The DUF5615 domain-containing protein from Halobacteria presents a chemically mixed site. A strand offers backbone groups for hydrogen bonding, and around it lie aromatic side chains interspersed with charged ones. A binder has to cover the nonpolar surface without stranding polar groups away from water. A 77-residue minibinder was mutated against this site, and each mutant was compared with the working design, the best obtained up to that point. All structures and binding outcomes came from prediction, and none was measured.

Target sequence: MRVLADEHIPPAYVSALRGEGHDIVTVGDEIALGAEDTTLLAYARETDRVILSEDTDFRGADPERKVGDHPGVLACDTAATPGEIATAVRRIEAFADGLMGTVFFVPGNWL

Starting binder sequence: PLLSATETTEKGHRMLMNIYPAEYNGVDVYDIQVDVLKPNGEPWELPMLTAKVIIAEDKLEDLAEKIFDKLEEYLDQ

Here is the predicted structure of the unmutated complex.
């Protein structure tokens, strides 16, 4: 899976996903740290990357603004282990044919 | 449930999906629940698949169909 990791994502999650063969770029490497969500979304669309973010970024916000034209979002519970996140992402890739316009909360219970 | 669907795979597994409106961390989500029955009618060995998603309501049926297609490929191998 081609992924853009938000600046708040633990490095261990990035390492675990790369270990499974996912193509991960991070915000600090490709986009200035502290970039607004609109800049991050534009980069994700231009590069066709699923966004990896914290699930708390969706708390109490207007959920309708997070629905629409994006390549997909994986919203992580950062209390989860790197292995649990990697397993969930592998299963979502297997059972959800594309993530366009969808936010998945991970790890969830995907086998 | 907002959406309920059932399909039978070519090899006789029955897939049942229920989708409920729900709340997670103060956010409105869809809770997708998928059960599988073996051809003999007994529960499949693995637990129910669940996911919480934010998606446009008019895309929800498309997502459900994609999950069923991929799950059928897995079950019929």
């Amino acid at each position: 899976m081609r992924v853009l990791a938000d600046e708040h994502i633990p490095p261990a999650y990035v390492s675990a996903l790369r270990g499974e063969g996912h193509d991960i770029v991070t915000v600090g490497d490709e986009i200035a740290l502290g970039a607004e969500d609109t800049t991050l979304l534009a980069y994700a669309r231009e590069t066709d990357r699923v966004i990896l973010s914290e699930d708390t970024d969706f708390r109490g916000a207007d959920p309708e603004r997070k629905v629409g034209d994006h390549p997909g979002v994986l919203a992580c519970d950062t209390a989860a282990t790197p292995g649990e996140i990697a397993t969930a992402v592998r299963r979502i890739e297997a059972f959800a044919d594309g993530l366009m316009g969808t936010v998945f909360f991970v790890p969830g219970n995907w086998l | 449930p907002l959406l309920s669907a059932t399909e039978t795979t070519e090899k006789g597994h029955r897939m049942l999906m229920n989708i409920y409106p729900a709340e997670y961390n103060g956010v409105d989500v869809y809770d997708i629940q998928v059960d599988v029955l073996k051809p003999n009618g007994e529960p499949w060995e693995l637990p129910m698949l669940t996911a919480k998603v934010i998606i446009a309501e008019d895309k929800l049926e498309d997502l459900a169909e994609k999950i069923f297609d991929k799950l059928e490929e897995y079950l019929d191998q």

At the outset, binder residues 51 to 54 formed a strand alongside target residues 102 to 105. The binder's helix lay against target Phe95 and Asp97, while binder residues 24 to 29 reached target Asp55, Phe58 and Phe105.

## Mutant 1: Y24N

Binder Tyr24 hydrogen-bonded to target Asp55 and rested against Phe105. The predicted effect of Y24N was probably negligible, and the starting sequence remained the working design. Asn24 still touched Phe105, but both it and binder Asn25 lacked the earlier bonds to Asp55, suggesting that these exposed bonds contributed little.

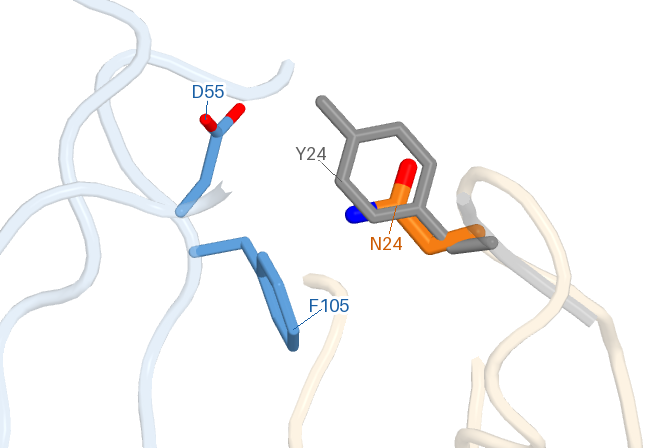
Y24N beside target Asp55 and Phe105, with the old side chain in gray, the new in orange and target residues in blue. Here and below, any dashes link polar atoms that lie close in one sampled model; the discussion ignores those that don't recur across predictions.

## Mutant 2: A51I and K52P

Binder Ala51 touched target Trp110, while Lys52 lay against target Phe105 and shared a backbone hydrogen bond with it. With A51I and K52P, the binder was predicted to bind more tightly and became the working design. Ile51 reached both Phe104 and Trp110 of the target. Pro52, having no amide hydrogen, lost the bond but kept the packing, and binder Thr50 gained a backbone hydrogen bond to target Asn109. Better aromatic burial plausibly helped, although neither mutation was tested alone.

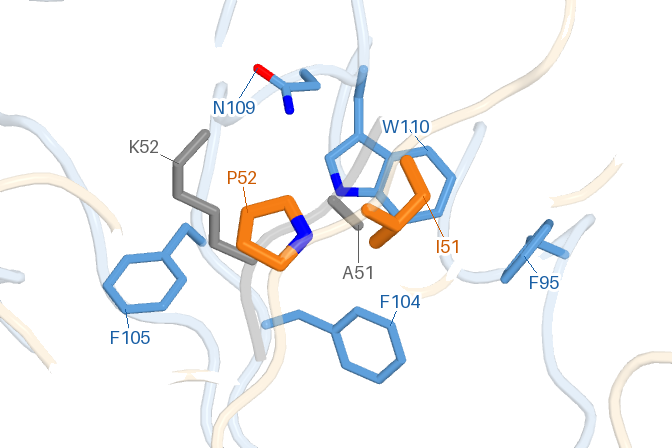
A51I and K52P with target Phe95, Phe104, Phe105, Asn109 and Trp110.

## Mutant 3: N25Q and I54E

Binder Asn25 grazed target Arg59. Ile54 was nestled among target Phe58, Lys66, Val103 and Phe105, its backbone bonded to Val103. The predicted affinity of the N25Q/I54E mutant fell sharply, and it was discarded. No reliable bound arrangement emerged. A carboxylate in this largely nonpolar pocket was the likelier cause, though N25Q could not be excluded.

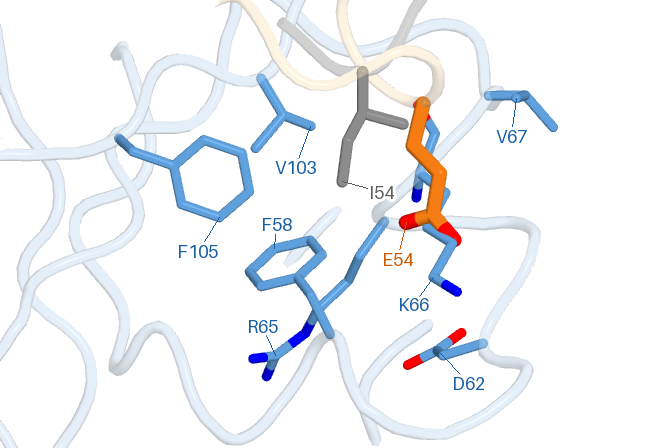
I54E laid onto the earlier design's pose, near target Phe58, Lys66, Val103 and Phe105.

## Mutant 4: I54V and I55L

Next to the enclosed Ile54, binder Ile55 only brushed target Val67, Gly101 and Thr102. Checked computationally, I54V with I55L looked like a severe downgrade and was dropped. The model could not place this binder with confidence. Valine may have underfilled the pocket, or leucine may have disturbed the end of the strand.

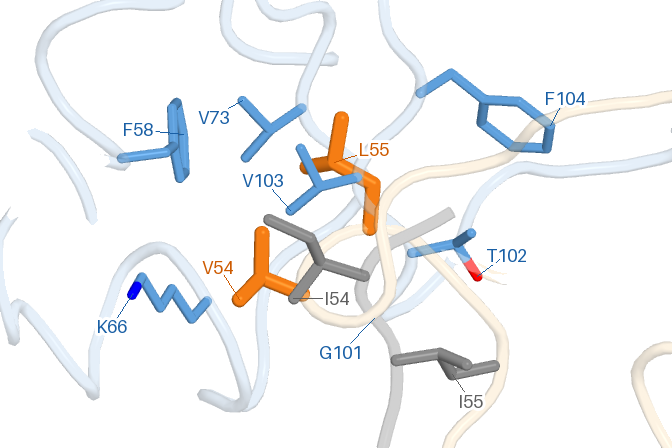
I54V and I55L laid onto the earlier design's pose, near target Phe58, Lys66, Thr102 and Val103.

## Mutant 5: V29L and A56I

Binder Val29 contacted target Phe105, and Ala56 scarcely reached target Val67. V29L with A56I probably impaired predicted binding and was not kept. Both new side chains packed against those same partners, but binder Tyr24 lost Phe105, among other shifts. The longer leucine may have crowded its neighbor, although the two mutations were not separated.

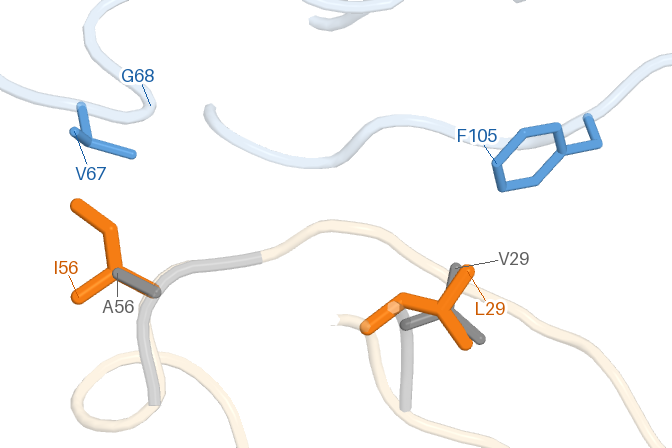
V29L and A56I with target Val67, Gly68 and Phe105.

## Mutant 6: I54T

Binder Ile54, which touched target Phe58, Lys66, Val103 and Phe105, was now changed alone. I54T gave a far looser predicted binder than the working design and was rejected. Thr54 preserved the backbone bond and the packing on Val103 and Phe105, but reached neither Phe58 nor Lys66. Strand pairing was apparently insufficient without a large nonpolar side chain, a reading consistent with the glutamate and valine mutants.

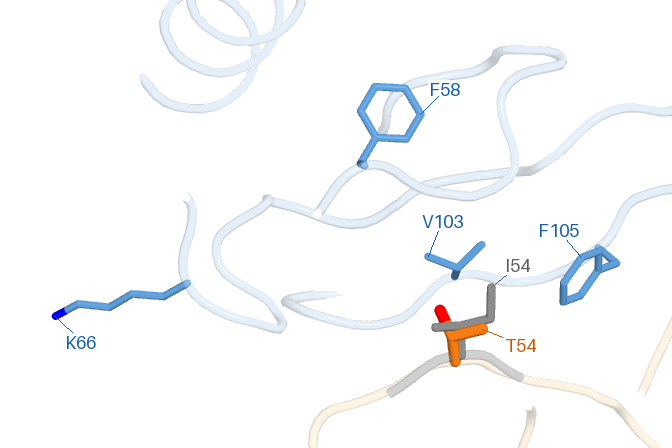
I54T among target Phe58, Lys66, Val103 and Phe105.

## Mutant 7: A56F

Binder Ala56 sat in a loop, just within reach of target Val67. The modelled affinity of A56F was maintained, and the working design stood. Phe56 packed against Val67, while binder Val27 and Ile54 lost target Arg59 and Phe58, respectively. Extra bulk at this edge seemed merely to exchange contacts.

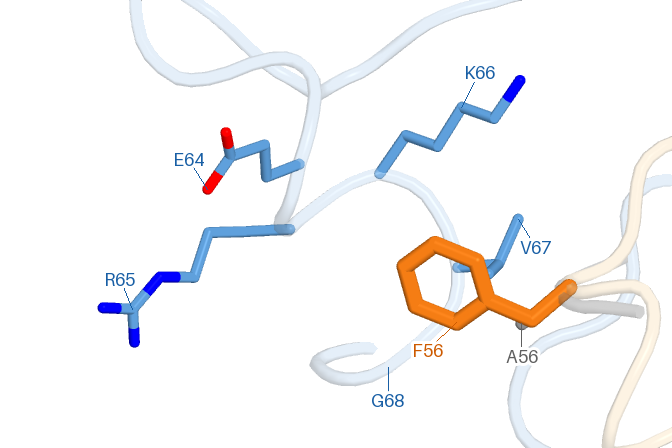
A56F beside the target segment from Glu64 to Gly68.

## Mutant 8: P52Y and I67M

Binder Pro52 rested on target Phe105, and Ile67 on target Phe95. In the model, P52Y with I67M looked like a downgrade and was set aside. Tyr52 restored the backbone bond to Phe105, but binder Thr50 lost its bond to target Asn109, and Met67 only skimmed target Phe95 and Trp110. Either mutation could have been responsible.

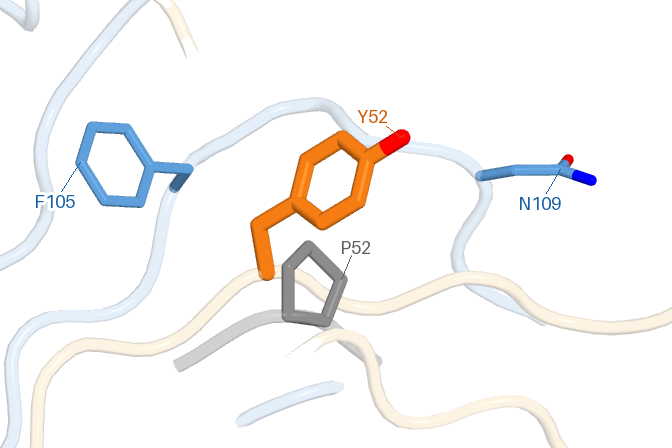
P52Y with target Phe105 and Asn109.

## Mutant 9: L71V

In the working design, helix residue Leu71 had no persistent contact with the target. L71V was a probable improvement in predicted binding and was carried forward with A51I and K52P. Val71 and binder Tyr74 now packed against target Phe95, replacing binder Val34, Leu49 and Ile67, while binder Lys66 and Lys70 met target Asp97. The shorter side chain may have let the helix settle more favorably over Phe95.

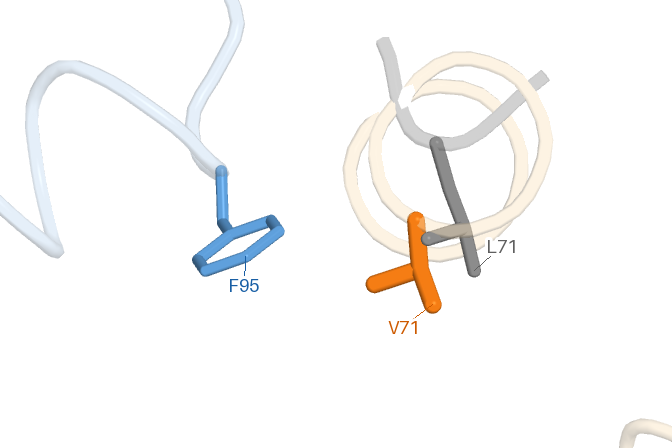
L71V beside target Phe95.

## Mutant 10: K66R

Binder Lys66 lay against target Asp97. The K66R mutant was predicted to bind about as tightly as the working design, which was retained. Arg66 hydrogen-bonded to the backbone of Asp97, and binder Leu63 touched target Phe104. Competition from water may have limited the value of the new bond.

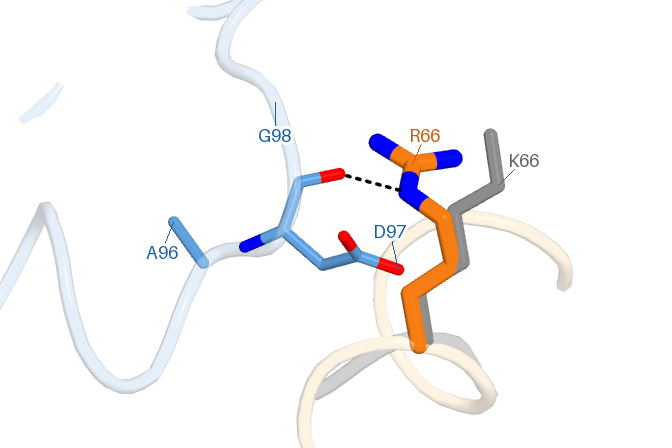
K66R near target Ala96, Asp97 and Gly98.

## Mutant 11: T50N

Binder Thr50 made a backbone hydrogen bond to target Asn109. Predicted affinity held steady with T50N, which was not adopted. Asn50 made the same bond, as would be expected of an interaction that depended little on the side chain.

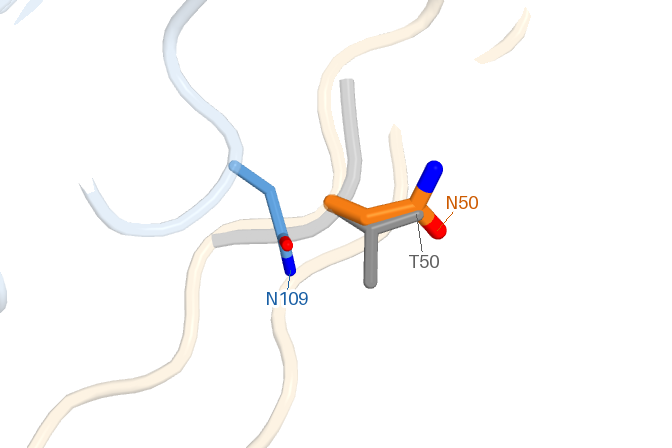
T50N beside target Asn109.

## Mutant 12: V29W and P52N

Binder Val29 and Pro52 both pressed against target Phe105. On computation, V29W with P52N looked much weaker and was discarded. Both replacements touched Phe105, and Asn52 regained the backbone bond, but binder Tyr24 lost that ring and Thr50 lost its hydrogen bond to target Asn109. As with leucine, bulk at position 29 may have displaced Tyr24, though the loss of proline could also have mattered.

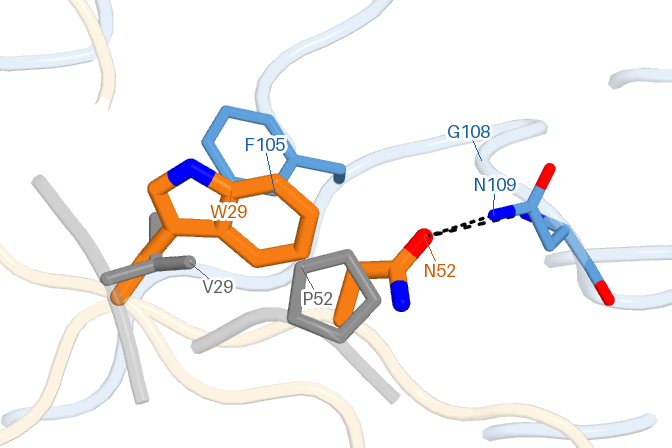
V29W and P52N with target Phe105, Gly108 and Asn109.

## Mutant 13: Y24T and P52D

Binder Tyr24 shared target Phe105 with Pro52. Y24T with P52D probably weakened predicted binding and was not kept. Thr24 still reached the ring, whereas Asp52 hardly touched the target strand. Binder Asn25 gained a hydrogen bond to target Asp55, but Thr50 lost its bond to target Asn109, as in every mutant that replaced Pro52. Proline may have held the neighboring backbone in place, although it was never replaced alone.

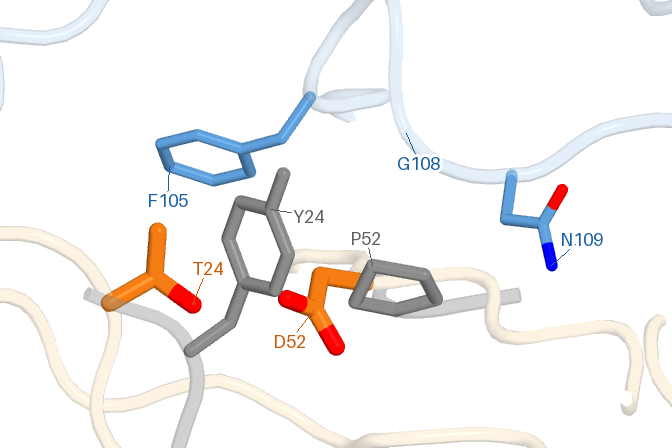
Y24T and P52D with target Phe105, Gly108 and Asn109.

## Mutant 14: N25K

Binder Asn25 lay at the fringe of target Asp55 and Arg59. N25K yielded a binder predicted to be about as tight as the working design, which stayed in place. Lys25 formed salt bridges with target Asp55 and Asp77, whose benefit was perhaps offset by the cost of desolvating the charges.

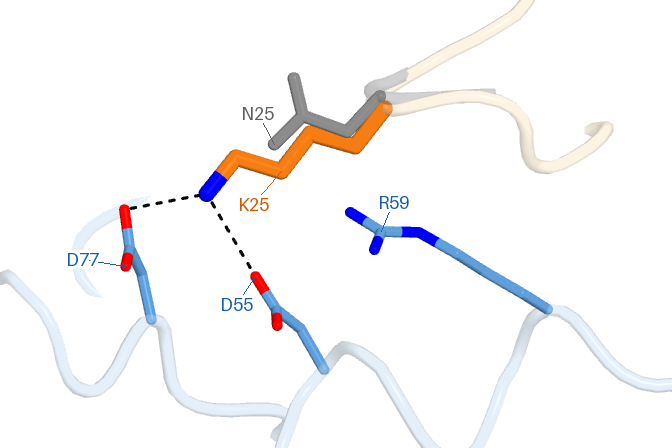
N25K with target Asp55, Arg59 and Asp77.

## Mutant 15: H13Y

Binder His13 had no lasting contact with the target. The computed affinity of H13Y was essentially unchanged, and the mutation was not retained. Tyr13 also remained clear of the interface, which probably explained the result.

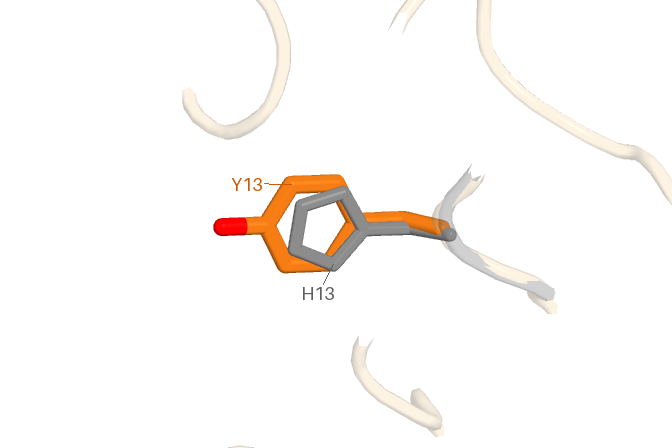
H13Y, with no target residue close enough to be drawn.

## Mutant 16: I51H

Binder Ile51 bridged target Phe104 and Trp110. Examined in the model, I51H looked like a large downgrade and was rejected. His51 kept Trp110 but lost Phe104, and binder Ile54 lost target Lys66. Although binder Leu63 picked up Phe104, a flat, polar imidazole appeared a poor substitute for a branched hydrocarbon between these rings.

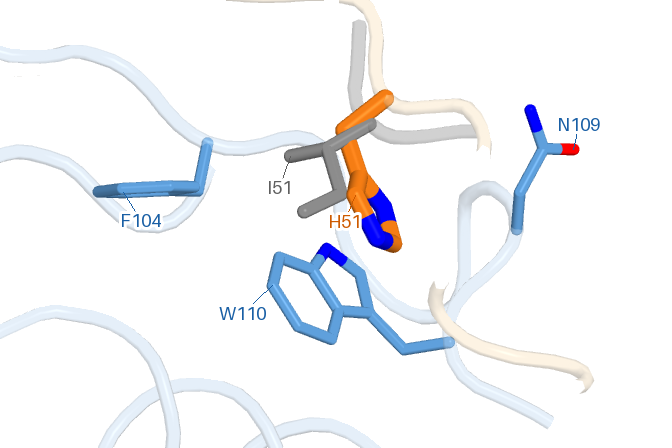
I51H with target Phe104, Asn109 and Trp110.

## Mutant 17: Y24S

Binder Tyr24 leaned on target Phe105. Y24S probably impaired predicted binding and was dropped. Ser24 left the ring and hydrogen-bonded to target Arg59 instead. Since asparagine had kept the Phe105 contact and been tolerated in the starting design, covering the ring probably mattered more than aromaticity. Threonine had also kept it, but its effect could not be separated from that of P52D.

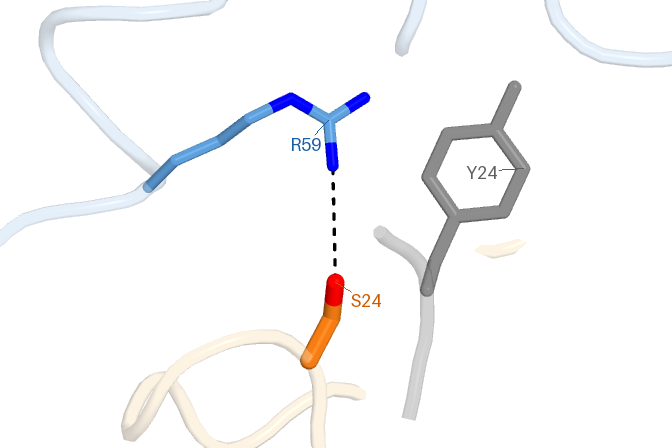
Y24S near target Arg59, with the old binder laid onto the new pose.

## Mutant 18: M48A and D69N

Neither Met48, in a binder loop, nor Asp69, in the helix, engaged the target consistently. With M48A and D69N, the binder was predicted to match the working design, which was kept. The replacements made no stable contacts either, suggesting that both positions were peripheral.

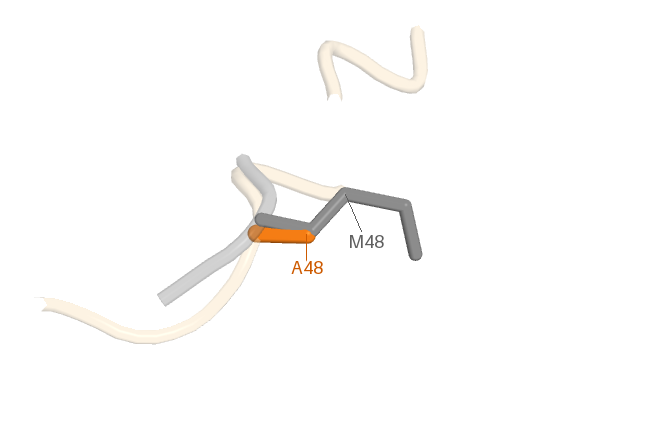
M48A, with no target residue close enough to be drawn.

## Mutant 19: L46S

Binder Leu46 made glancing contact with target Arg91. Predicted affinity was maintained with L46S, and the working design was unchanged. Ser46 had no steady partner. Binder Ile54 also lost target Phe58 and Lys66, so those contacts alone were unlikely to explain its earlier sensitivity.

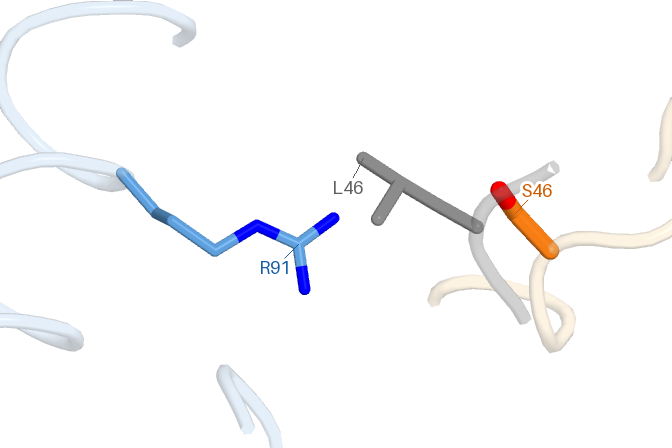
L46S near target Arg91.

## What the target favored

The best design carried A51I, K52P and L71V. Its interface was modelled with confidence, and it was predicted to bind far better than the starting design.

Final binder sequence: PLLSATETTEKGHRMLMNIYPAEYNGVDVYDIQVDVLKPNGEPWELPMLTIPVIIAEDKLEDLAEKIFDKVEEYLDQ

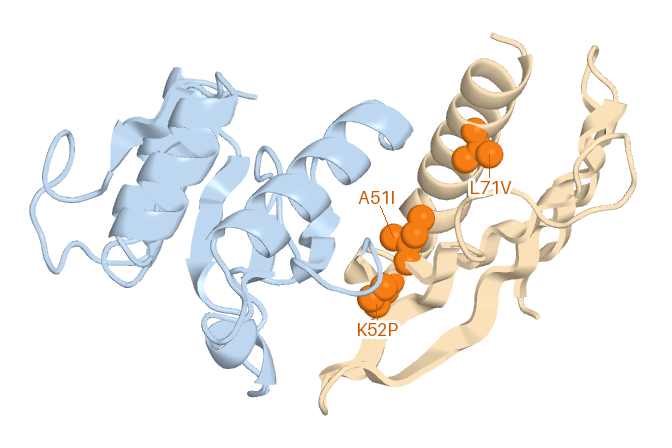
The final complex, with the target in pale blue, the binder in pale orange and the mutated side chains as orange spheres.

The predictions favored a binder strand paired with target Val103 and furnished with branched, nonpolar side chains. Isoleucine suited binder position 54, against target Val103 and Phe105, and position 51, across target Phe104 and Trp110. Polar replacements at either were strongly disfavored. Proline at 52 was present in the best design and apparently worth more than the backbone bond it removed, although the evidence came only from paired mutations.

Around this strand, the predictions favored keeping target Phe105 covered, with a side chain longer than serine at binder position 24 and, less certainly, nothing bulkier than valine at 29. In the helix, compact Val71 was preferred to leucine against target Phe95, and either lysine or arginine served at binder position 66. Added salt bridges, hydrogen bonds or bulk at the rim brought no clear predicted gain, so the models argued against trading the close nonpolar fit of the core for them.